# Fitting a nanobody to a bacterial receiver domain

The surface this nanobody covers is mostly one face of a helix, where acidic side chains lie alongside an arginine, a tryptophan and a threonine. Neighbouring strands add a methionine and a valine, and a loop supplies a glutamate. It belongs to a bacterial cyclic-phosphate processing Receiver domain-containing protein.

Target sequence: MKLWLDDVRPAPPGWVQARTIEEAQRWLVTGEVEEASLDHDLGVEQPDGRALVRWMAQTGHWPKHRPVVHSMNPVGRMYMEGVIERYFGKRPEDA

Starting nanobody: QVQLQESGGGLVQPGGSLRLSCAASGTTISTDPLGWYRQAPGKERELVASIIDSGSTHYAESVEGRFTISRDNVKNTLYLQMNSLKPEDTAMYYCRDYITKSWGQGTQVTVSS

A model of the two together, with the target as the first chain:
């Protein structure tokens, strides 16, 4: 499946919408997420997308393919891309 | 001990309908991500549909518009409503709880003239 994490912008056709980190985590634990596109800014009342990429690195629940970041927030995007670059595809004990 | 038990399979003609049930015991499934999988002879087990606690769902392209995943938290049961059945839907159907990593024993669905 293809996962779209964004609290505002709707998912493209054929993608599953997640509006919160928790929703995204529930899909990721299934092991069936092939592709993910992640926003950084998810509203003021919850953690931003950095928390999700850290969680993926800590738990090993990655999409099958390298996730992409679609955020317009350049600092948040750089942080998230750096975590993905360093940890994607690695087991937690190996990182 | 978590146990999942599927039922509702059978023999049906093309275009027919079946409703599969997956009864859970030893855990409450209301907050878990859940899925239906199927395996045809000589093929790998494939995802059919999934549901998460928010009510959001995902379907395989081959079944979208024909199948509906749902759950009843009072009965602690996952369902798969299968409409407009085709011979290619013939398979053993399994339910899965993604948190406990449990599988049911499977229920056979056969779609044949």
């Amino acid at each position: 499946m293809k996962l779209w994490l964004d609290d505002v912008r709707p998912a493209p056709p054929g993608w599953v919408q997640a509006r919160t980190i928790e929703e995204a985590q529930r899909w990721l634990v299934t092991g069936e997420v092939e592709e993910a596109s992640l926003d950084h800014d998810l509203g003021v009342e919850q953690p931003d997308g950095r928390a999700l990429v850290r969680w993926m690195a800590q738990t090993g629940h990655w999409p099958k393919h390298r996730p992409v970041v679609h955020s317009m927030n350049p600092v948040g995007r750089m942080y998230m891309e750096g975590v993905i670059e360093r940890y994607f595809g690695k087991r937690p004990e190996d990182a | 001990q978590v146990q999942l038990q599927e039922s509702g399979g059978g023999l049906v003609q093309p275009g027919g309908s079946l409703r599969l049930s997956c009864a859970a015991s030893g855990t409450t499934i209301s907050t878990d991500p859940l899925g239906w999988y199927r395996q045809a002879p000589g093929k790998e087990r494939e995802l059919v549909a999934s549901i998460i606690d928010s009510g959001s769902t995902h379907y395989a392209e081959s079944v979208e518009g024909r199948f509906t995943i749902s759950r009843d938290n009072v009965k602690n049961t996952l369902y798969l409503q299968m409409n407009s059945l085709k011979p290619e839907d013939t398979a053993m159907y399994y339910c899965r709880d993604y948190i406990t990593k449990s599988w049911g024993q499977g229920t056979q669905v056969t779609v044949s003239s």

Every structure and outcome here is a computer prediction, with no laboratory measurement behind it. Residues are numbered sequentially along each chain, without an antibody numbering scheme. Each round alters the best design so far and is compared with it. Replacements are always in the nanobody, whose binding loops are CDR1, CDR2 and CDR3.

## Round 1: histidine in place of Asp32

Histidine at this CDR1 position is predicted to be advantageous, and it is carried forward. Neither side chain makes steady contact with the target, so the contacts do not explain the gain.

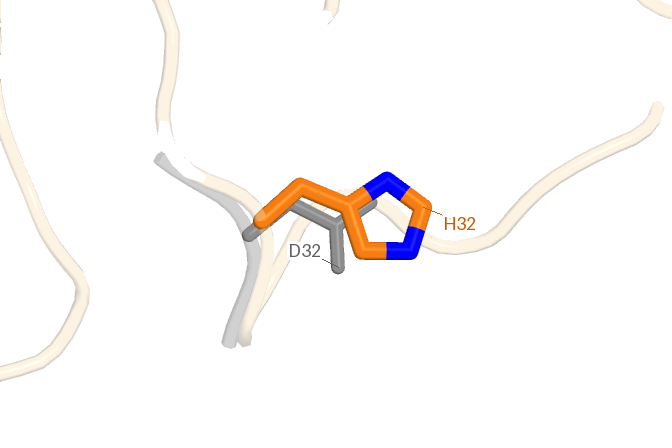
Histidine in place of Asp32, with no target residue near enough to draw; close-ups show old side chains in gray, new ones in orange and target residues in blue. In every panel, a dashed line is a polar contact in that particular model; the description keeps to bonds found in a majority of the models.

## Round 2: aspartate in place of Tyr98

This CDR3 replacement is predicted to be severely damaging. Tyrosine rests against the target's Thr30 and Glu32, whereas the variant has no reliable placement on the target. A short side chain probably cannot cover the same surface as the ring.

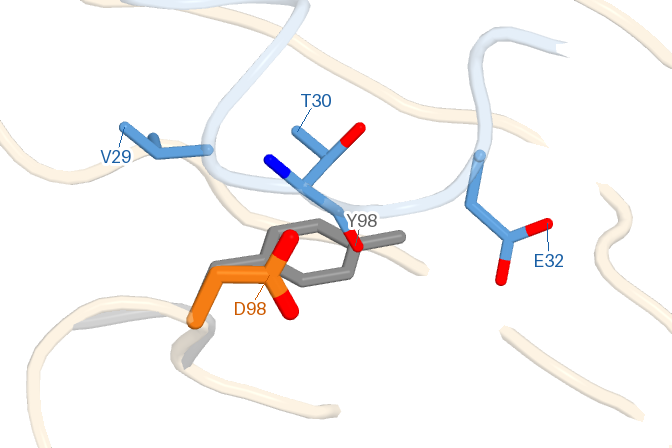
Aspartate in place of Tyr98, overlaid on the earlier pose, with target Val29, Thr30 and Glu32.

## Round 3: threonine in place of Asp53, tyrosine in place of His58

Together, these CDR2 replacements are predicted to be highly damaging. Asp53 forms a salt bridge, a pairing of opposite charges, with the target's Arg26, while His58 lies against its Met1, Val16 and Trp27. The variant's binding mode is uncertain, and this round cannot separate the two effects.

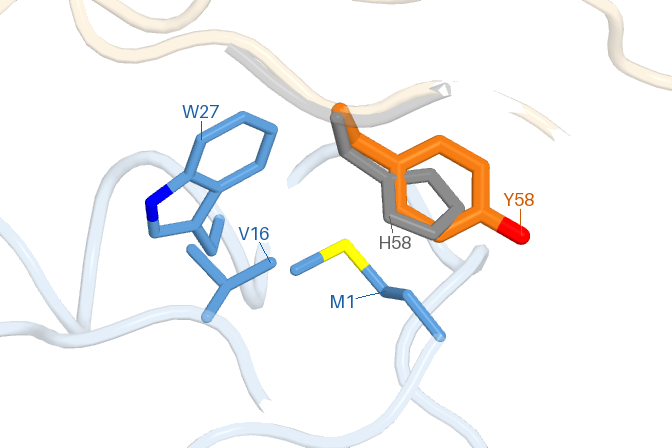
Tyrosine in place of His58, overlaid on the earlier pose, with target Met1, Val16 and Trp27.

## Round 4: asparagine in place of Ser56, arginine in place of Tyr98

The prediction for this pair is very damaging. Ser56, in CDR2, touches the target's Trp27. Arginine at 98 could in principle pair with the target's Glu32, yet no convincing complex emerges. Either replacement may be responsible.

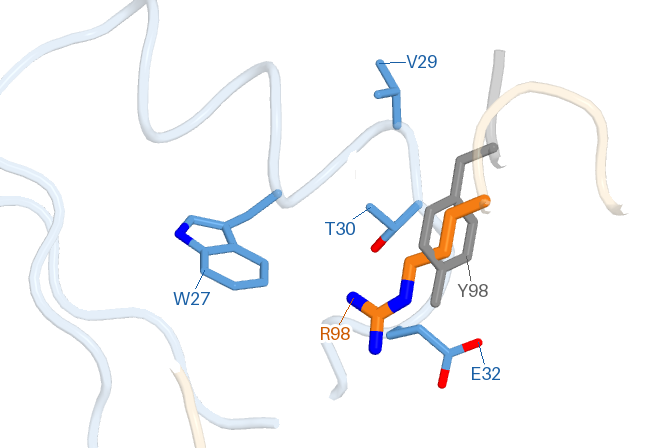
Arginine in place of Tyr98, with target Trp27, Val29, Thr30 and Glu32.

## Round 5: leucine in place of Thr57, tryptophan in place of Tyr98

These replacements are predicted to be severely damaging. Thr57, in CDR2, only grazes the target's Val16 and Trp27. Tryptophan keeps position 98 aromatic, but the nanobody no longer docks convincingly. The larger ring may fit poorly, though the leucine could also be at fault.

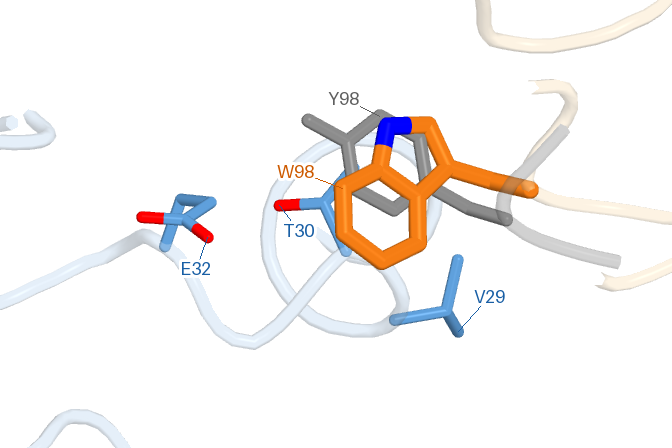
Tryptophan in place of Tyr98, with target Val29, Thr30 and Glu32.

## Round 6: tryptophan in place of Pro33, lysine in place of Ile99

The combination is predicted to be highly damaging. Pro33, in CDR1, sits against the target's Arg26 and Thr30, and Ile99, in CDR3, brushes its Val29. The variant finds no dependable position, perhaps because it loses the compact proline, although the lysine's part is unknown.

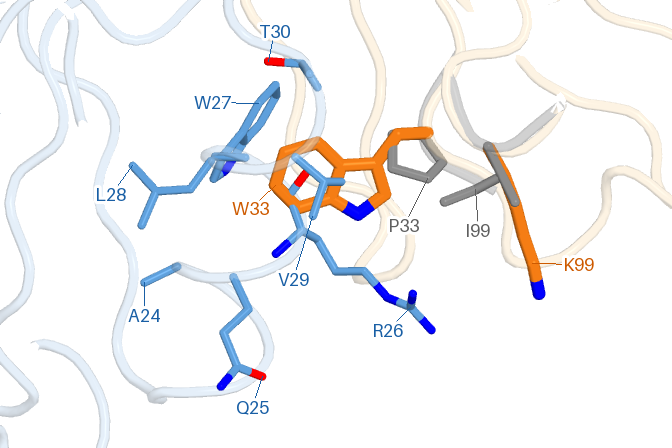
Tryptophan in place of Pro33 and lysine in place of Ile99, overlaid on the earlier pose, with target residues Ala24 through Thr30.

## Round 7: leucine in place of Asp53, glycine in place of His58

This CDR2 pair is predicted to be very damaging, leaving no clear binding mode. Leucine cannot form a salt bridge with the target's Arg26, and glycine has no side chain to cover its Met1, Val16 and Trp27. The missing ring is a plausible cause, but it is not tested alone.

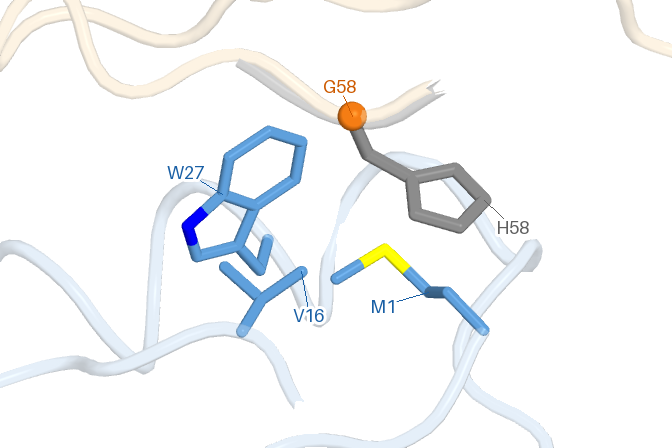
Glycine in place of His58, overlaid on the earlier pose, with target Met1, Val16 and Trp27.

## Round 8: aspartate in place of Ser54, tyrosine in place of His58

A severely damaging result is predicted for these CDR2 replacements. Ser54 hydrogen-bonds to the target's Glu23, and aspartate would bring a negative charge to that spot on a short side chain. That may be unfavorable, but tyrosine arrives with it, and the complex is too uncertain to inspect.

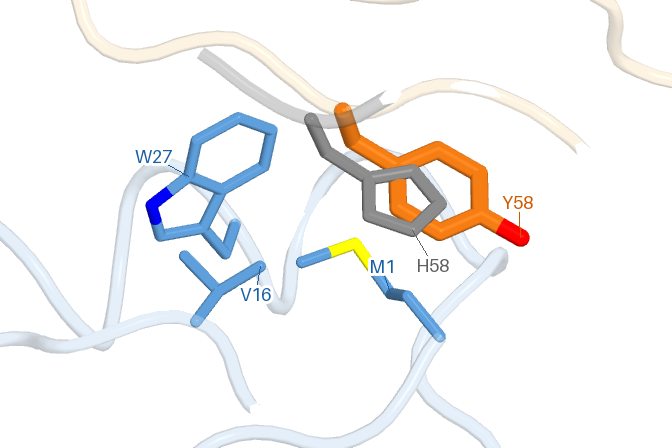
Tyrosine in place of His58, with target Met1, Val16 and Trp27.

## Round 9: glutamate in place of Tyr98

Glutamate here is predicted to be highly damaging. It reaches farther than aspartate, yet the nanobody again fails to settle. Extra length does not seem to make up for a flat ring against the target's Thr30 and Glu32.

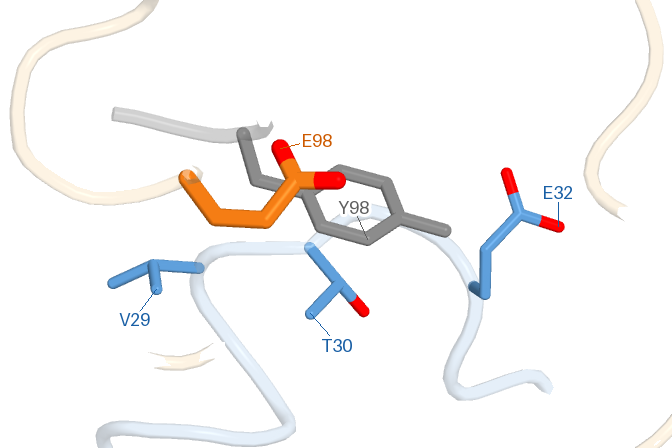
Glutamate in place of Tyr98, with target Val29, Thr30 and Glu32.

## Round 10: asparagine in place of Tyr98

Asparagine is also predicted to be severely damaging, with no trustworthy placement. Because it is neutral, repulsion from the target's Glu32 cannot account for all the losses at this position. Losing tyrosine's packing is the likelier common cause.

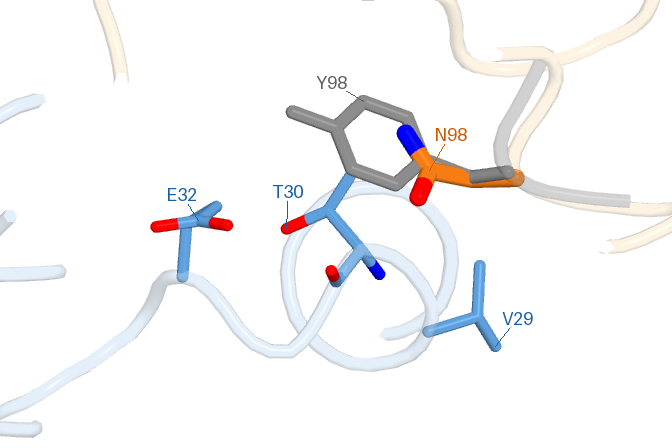
Asparagine in place of Tyr98, with target Val29, Thr30 and Glu32.

## Round 11: phenylalanine in place of Ile51

This CDR2 replacement is predicted to be very damaging. Ile51 makes only glancing contact with the target's Trp27, so lost contact hardly explains why the docking becomes uncertain. The ring may instead disturb the loop's shape.

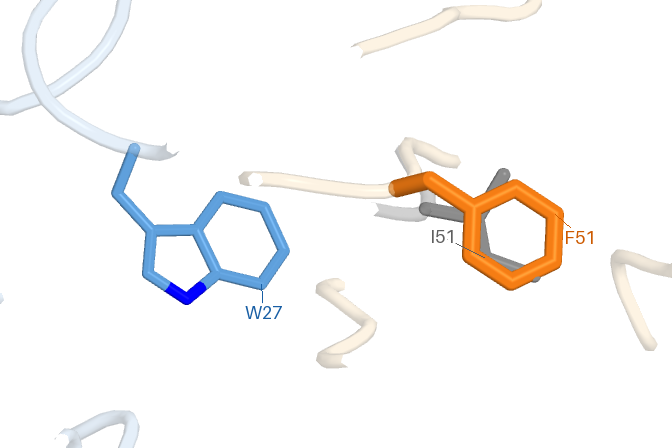
Phenylalanine in place of Ile51, overlaid on the earlier pose, with target Trp27.

## Round 12: glutamine in place of Ser56

Glutamine is predicted to be damaging, though less so than the preceding replacement. It trades serine's contact with the target's Trp27 for a hydrogen bond to the backbone of target Gln17. Meanwhile, the nanobody's Ser54 loses its hydrogen bond to target Glu23. The new bond apparently does not repay those losses.

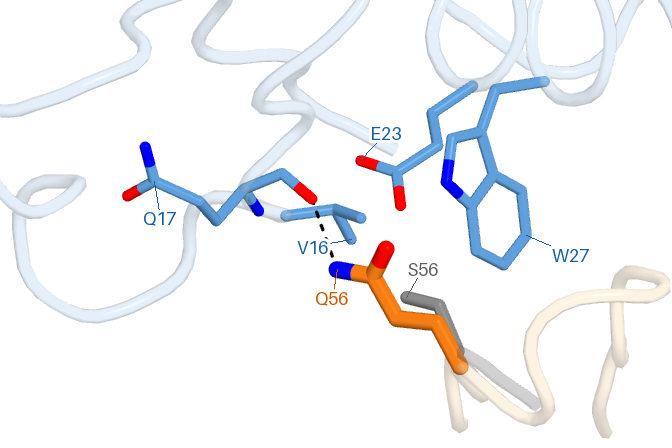
Glutamine in place of Ser56, with target Val16, Gln17, Glu23 and Trp27.

## Round 13: leucine in place of Ile51, methionine in place of Ile52

Changing both CDR2 isoleucines is predicted to be highly damaging. Ile52 nestles against the target's Glu23, Arg26 and Trp27. Both newcomers are hydrophobic, yet no stable placement is found, which suggests that shape matters at one or both positions.

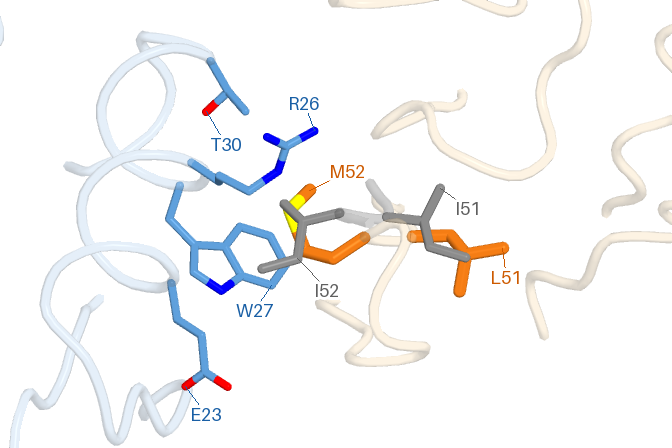
Leucine in place of Ile51 and methionine in place of Ile52, with target Glu23, Arg26, Trp27 and Thr30.

## Round 14: proline in place of Asp53

Proline is predicted to be advantageous and joins the best design so far. The salt bridge to the target's Arg26 gives way to packing against that arginine, a contact the nanobody's Pro33 now loses. The salt bridge is therefore dispensable here. Proline may help by stiffening CDR2, which neither threonine nor leucine would do in the same way.

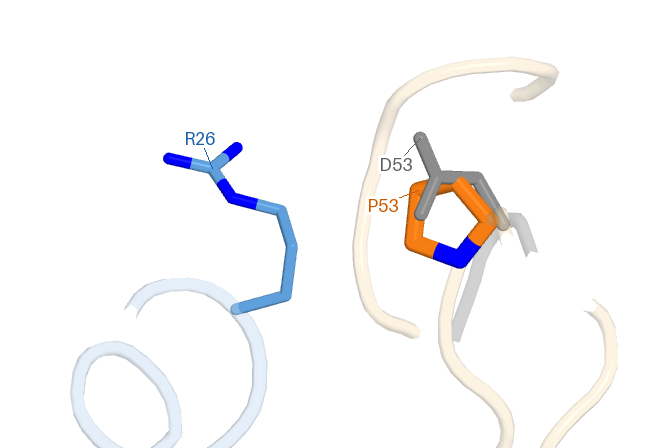
Proline in place of Asp53, with target Arg26.

## Round 15: alanine in place of Tyr98, valine in place of Ile99

Shrinking both CDR3 side chains is predicted to be severely damaging, and the complex becomes ill-defined. Tyr98 covers the target's Thr30, while Ile99 only skims its Arg26 and Val29. Earlier rounds make the missing tyrosine the main suspect.

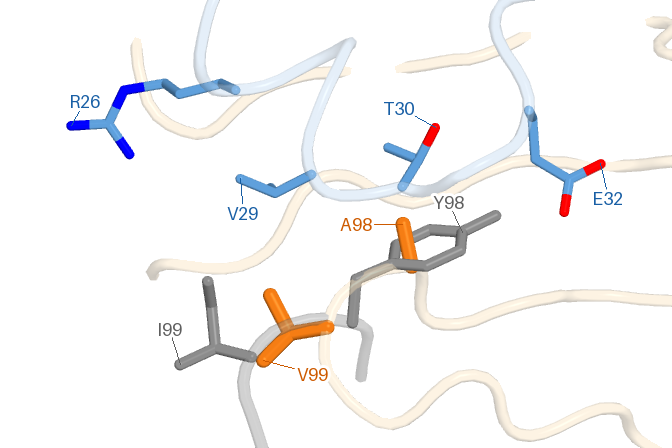
Alanine in place of Tyr98 and valine in place of Ile99, with target Arg26, Val29, Thr30 and Glu32.

## Round 16: isoleucine in place of Ser50, glutamate in place of Ser54

This CDR2 pair is predicted to be advantageous, and both replacements are kept. Serine at 50 touches only the target's Trp27, while the larger isoleucine also reaches Thr30 and Glu32. Glutamate at 54 gives up the hydrogen bond to target Glu23 but still lies against it, and forms a salt bridge with Arg26, despite nearing the like-charged Glu22.

Elsewhere, the nanobody's Pro33 shifts from target Thr30 back to Arg26, and its Ile52 loses touch with target Glu23. Broader packing and the new salt bridge may both help, but neither is tested alone.

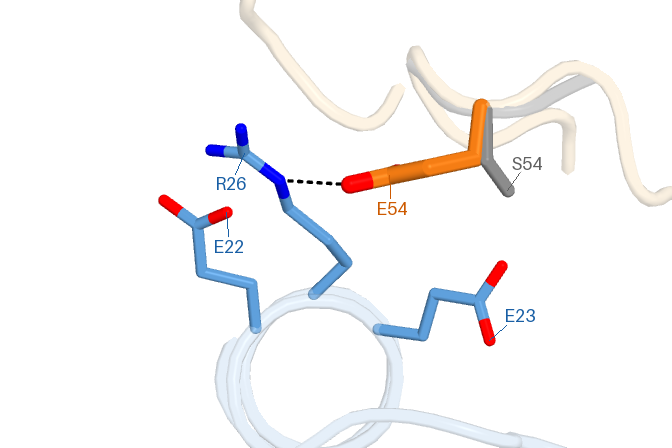
Glutamate in place of Ser54, with target Glu22, Glu23 and Arg26.

## Round 17: tyrosine in place of His58

On its own, tyrosine is predicted to be tolerated, with about the same result, so histidine stays. Both rings cover the target's Met1, Val16 and Trp27. The nanobody's Glu54 is no longer close to target Glu22, without evident benefit. This points toward the accompanying replacements as the trouble in rounds 3 and 8, although the surrounding design has since changed.

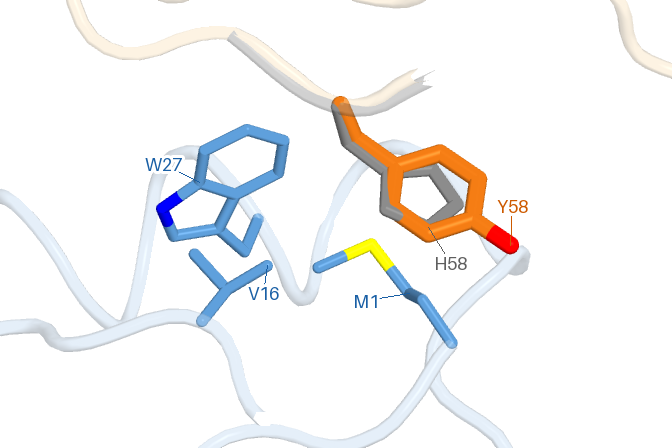
Tyrosine in place of His58, with target Met1, Val16 and Trp27.

## Round 18: aspartate in place of Pro33, tyrosine in place of Thr57

The pair is predicted to be very damaging. Aspartate keeps proline's contact with the target's Arg26 and adds Thr30, while tyrosine, like threonine, hardly reaches target Trp27. However, the nanobody's Thr31 loses a backbone hydrogen bond to Arg26, and its Glu54 moves away from target Glu22 and Glu23. Removing proline may loosen CDR1, though tyrosine could contribute.

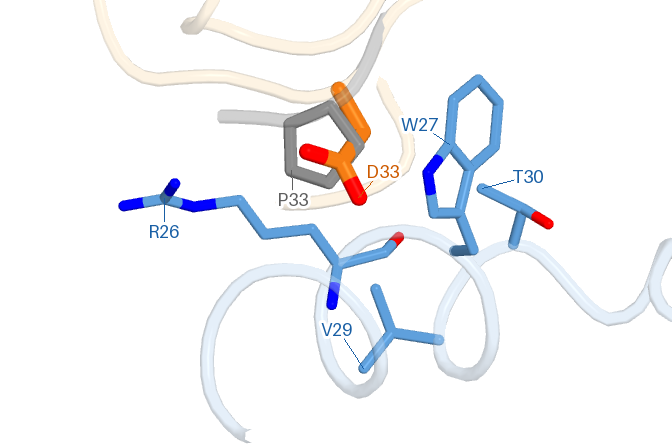
Aspartate in place of Pro33, with target Arg26, Trp27, Val29 and Thr30.

## Round 19: serine in place of Pro33

Serine is predicted to be severely damaging. Proline lies against the target's Arg26, and without it the nanobody has no well-defined position. Since small, charged and bulky substitutes all appear in poorer designs, proline's hold on the backbone probably matters.

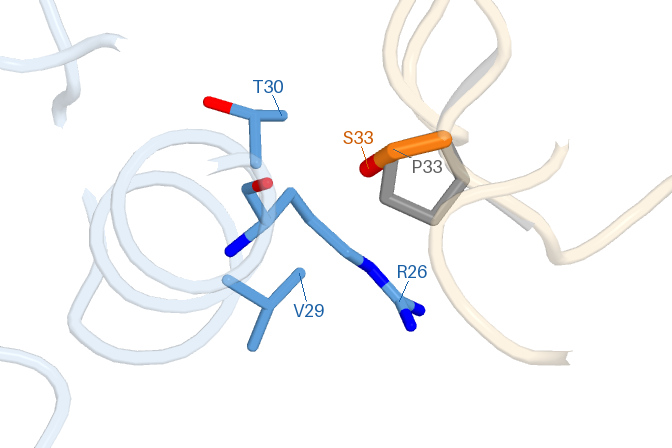
Serine in place of Pro33, overlaid on the earlier pose, with target Arg26, Val29 and Thr30.

## The resulting design

The best design overall comes from round 16 and carries His32, Ile50, Pro53 and Glu54. It is predicted to be far better than the start, with a confidently modelled interface.

Final nanobody: QVQLQESGGGLVQPGGSLRLSCAASGTTISTHPLGWYRQAPGKERELVAIIIPEGSTHYAESVEGRFTISRDNVKNTLYLQMNSLKPEDTAMYYCRDYITKSWGQGTQVTVSS

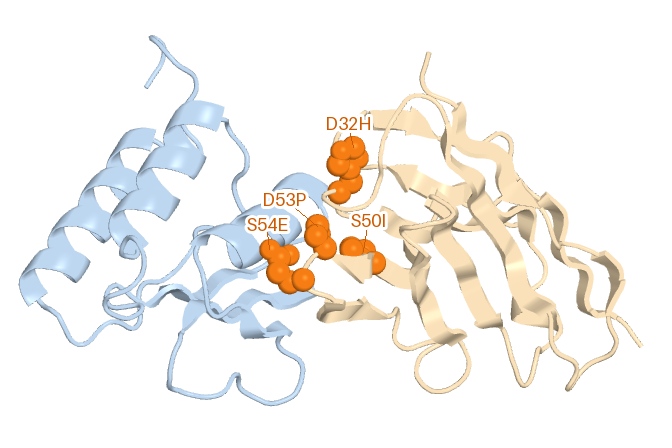
The final complex, with the target in pale blue, the nanobody in pale orange and side chains that differ from the start as orange spheres.

## What this target wants from a binder

The predictions favor surrounding the target's Arg26 and Trp27. The arginine meets the nanobody's Pro33, Ile52 and Pro53, a backbone hydrogen bond from Thr31 and a salt bridge from Glu54. The tryptophan is covered by branched hydrophobic side chains at 50 and 52 and a ring at 58, either histidine or tyrosine, which also reaches target Met1 and Val16.

Farther along, the favored design keeps Tyr98 against the target's Thr30. Two framework residues, Tyr37 and Leu47, meet target Glu32, the tyrosine with a hydrogen bond, though neither is varied here. Histidine is preferred to aspartate at nanobody position 32, for no visible reason.

The predictions argue against replacing Tyr98 or Pro33, putting phenylalanine at 51, or lengthening Ser56 to glutamine. They also favor judging a polar contact by what it displaces, since a new hydrogen bond can accompany a poorer design and a lost salt bridge a better one.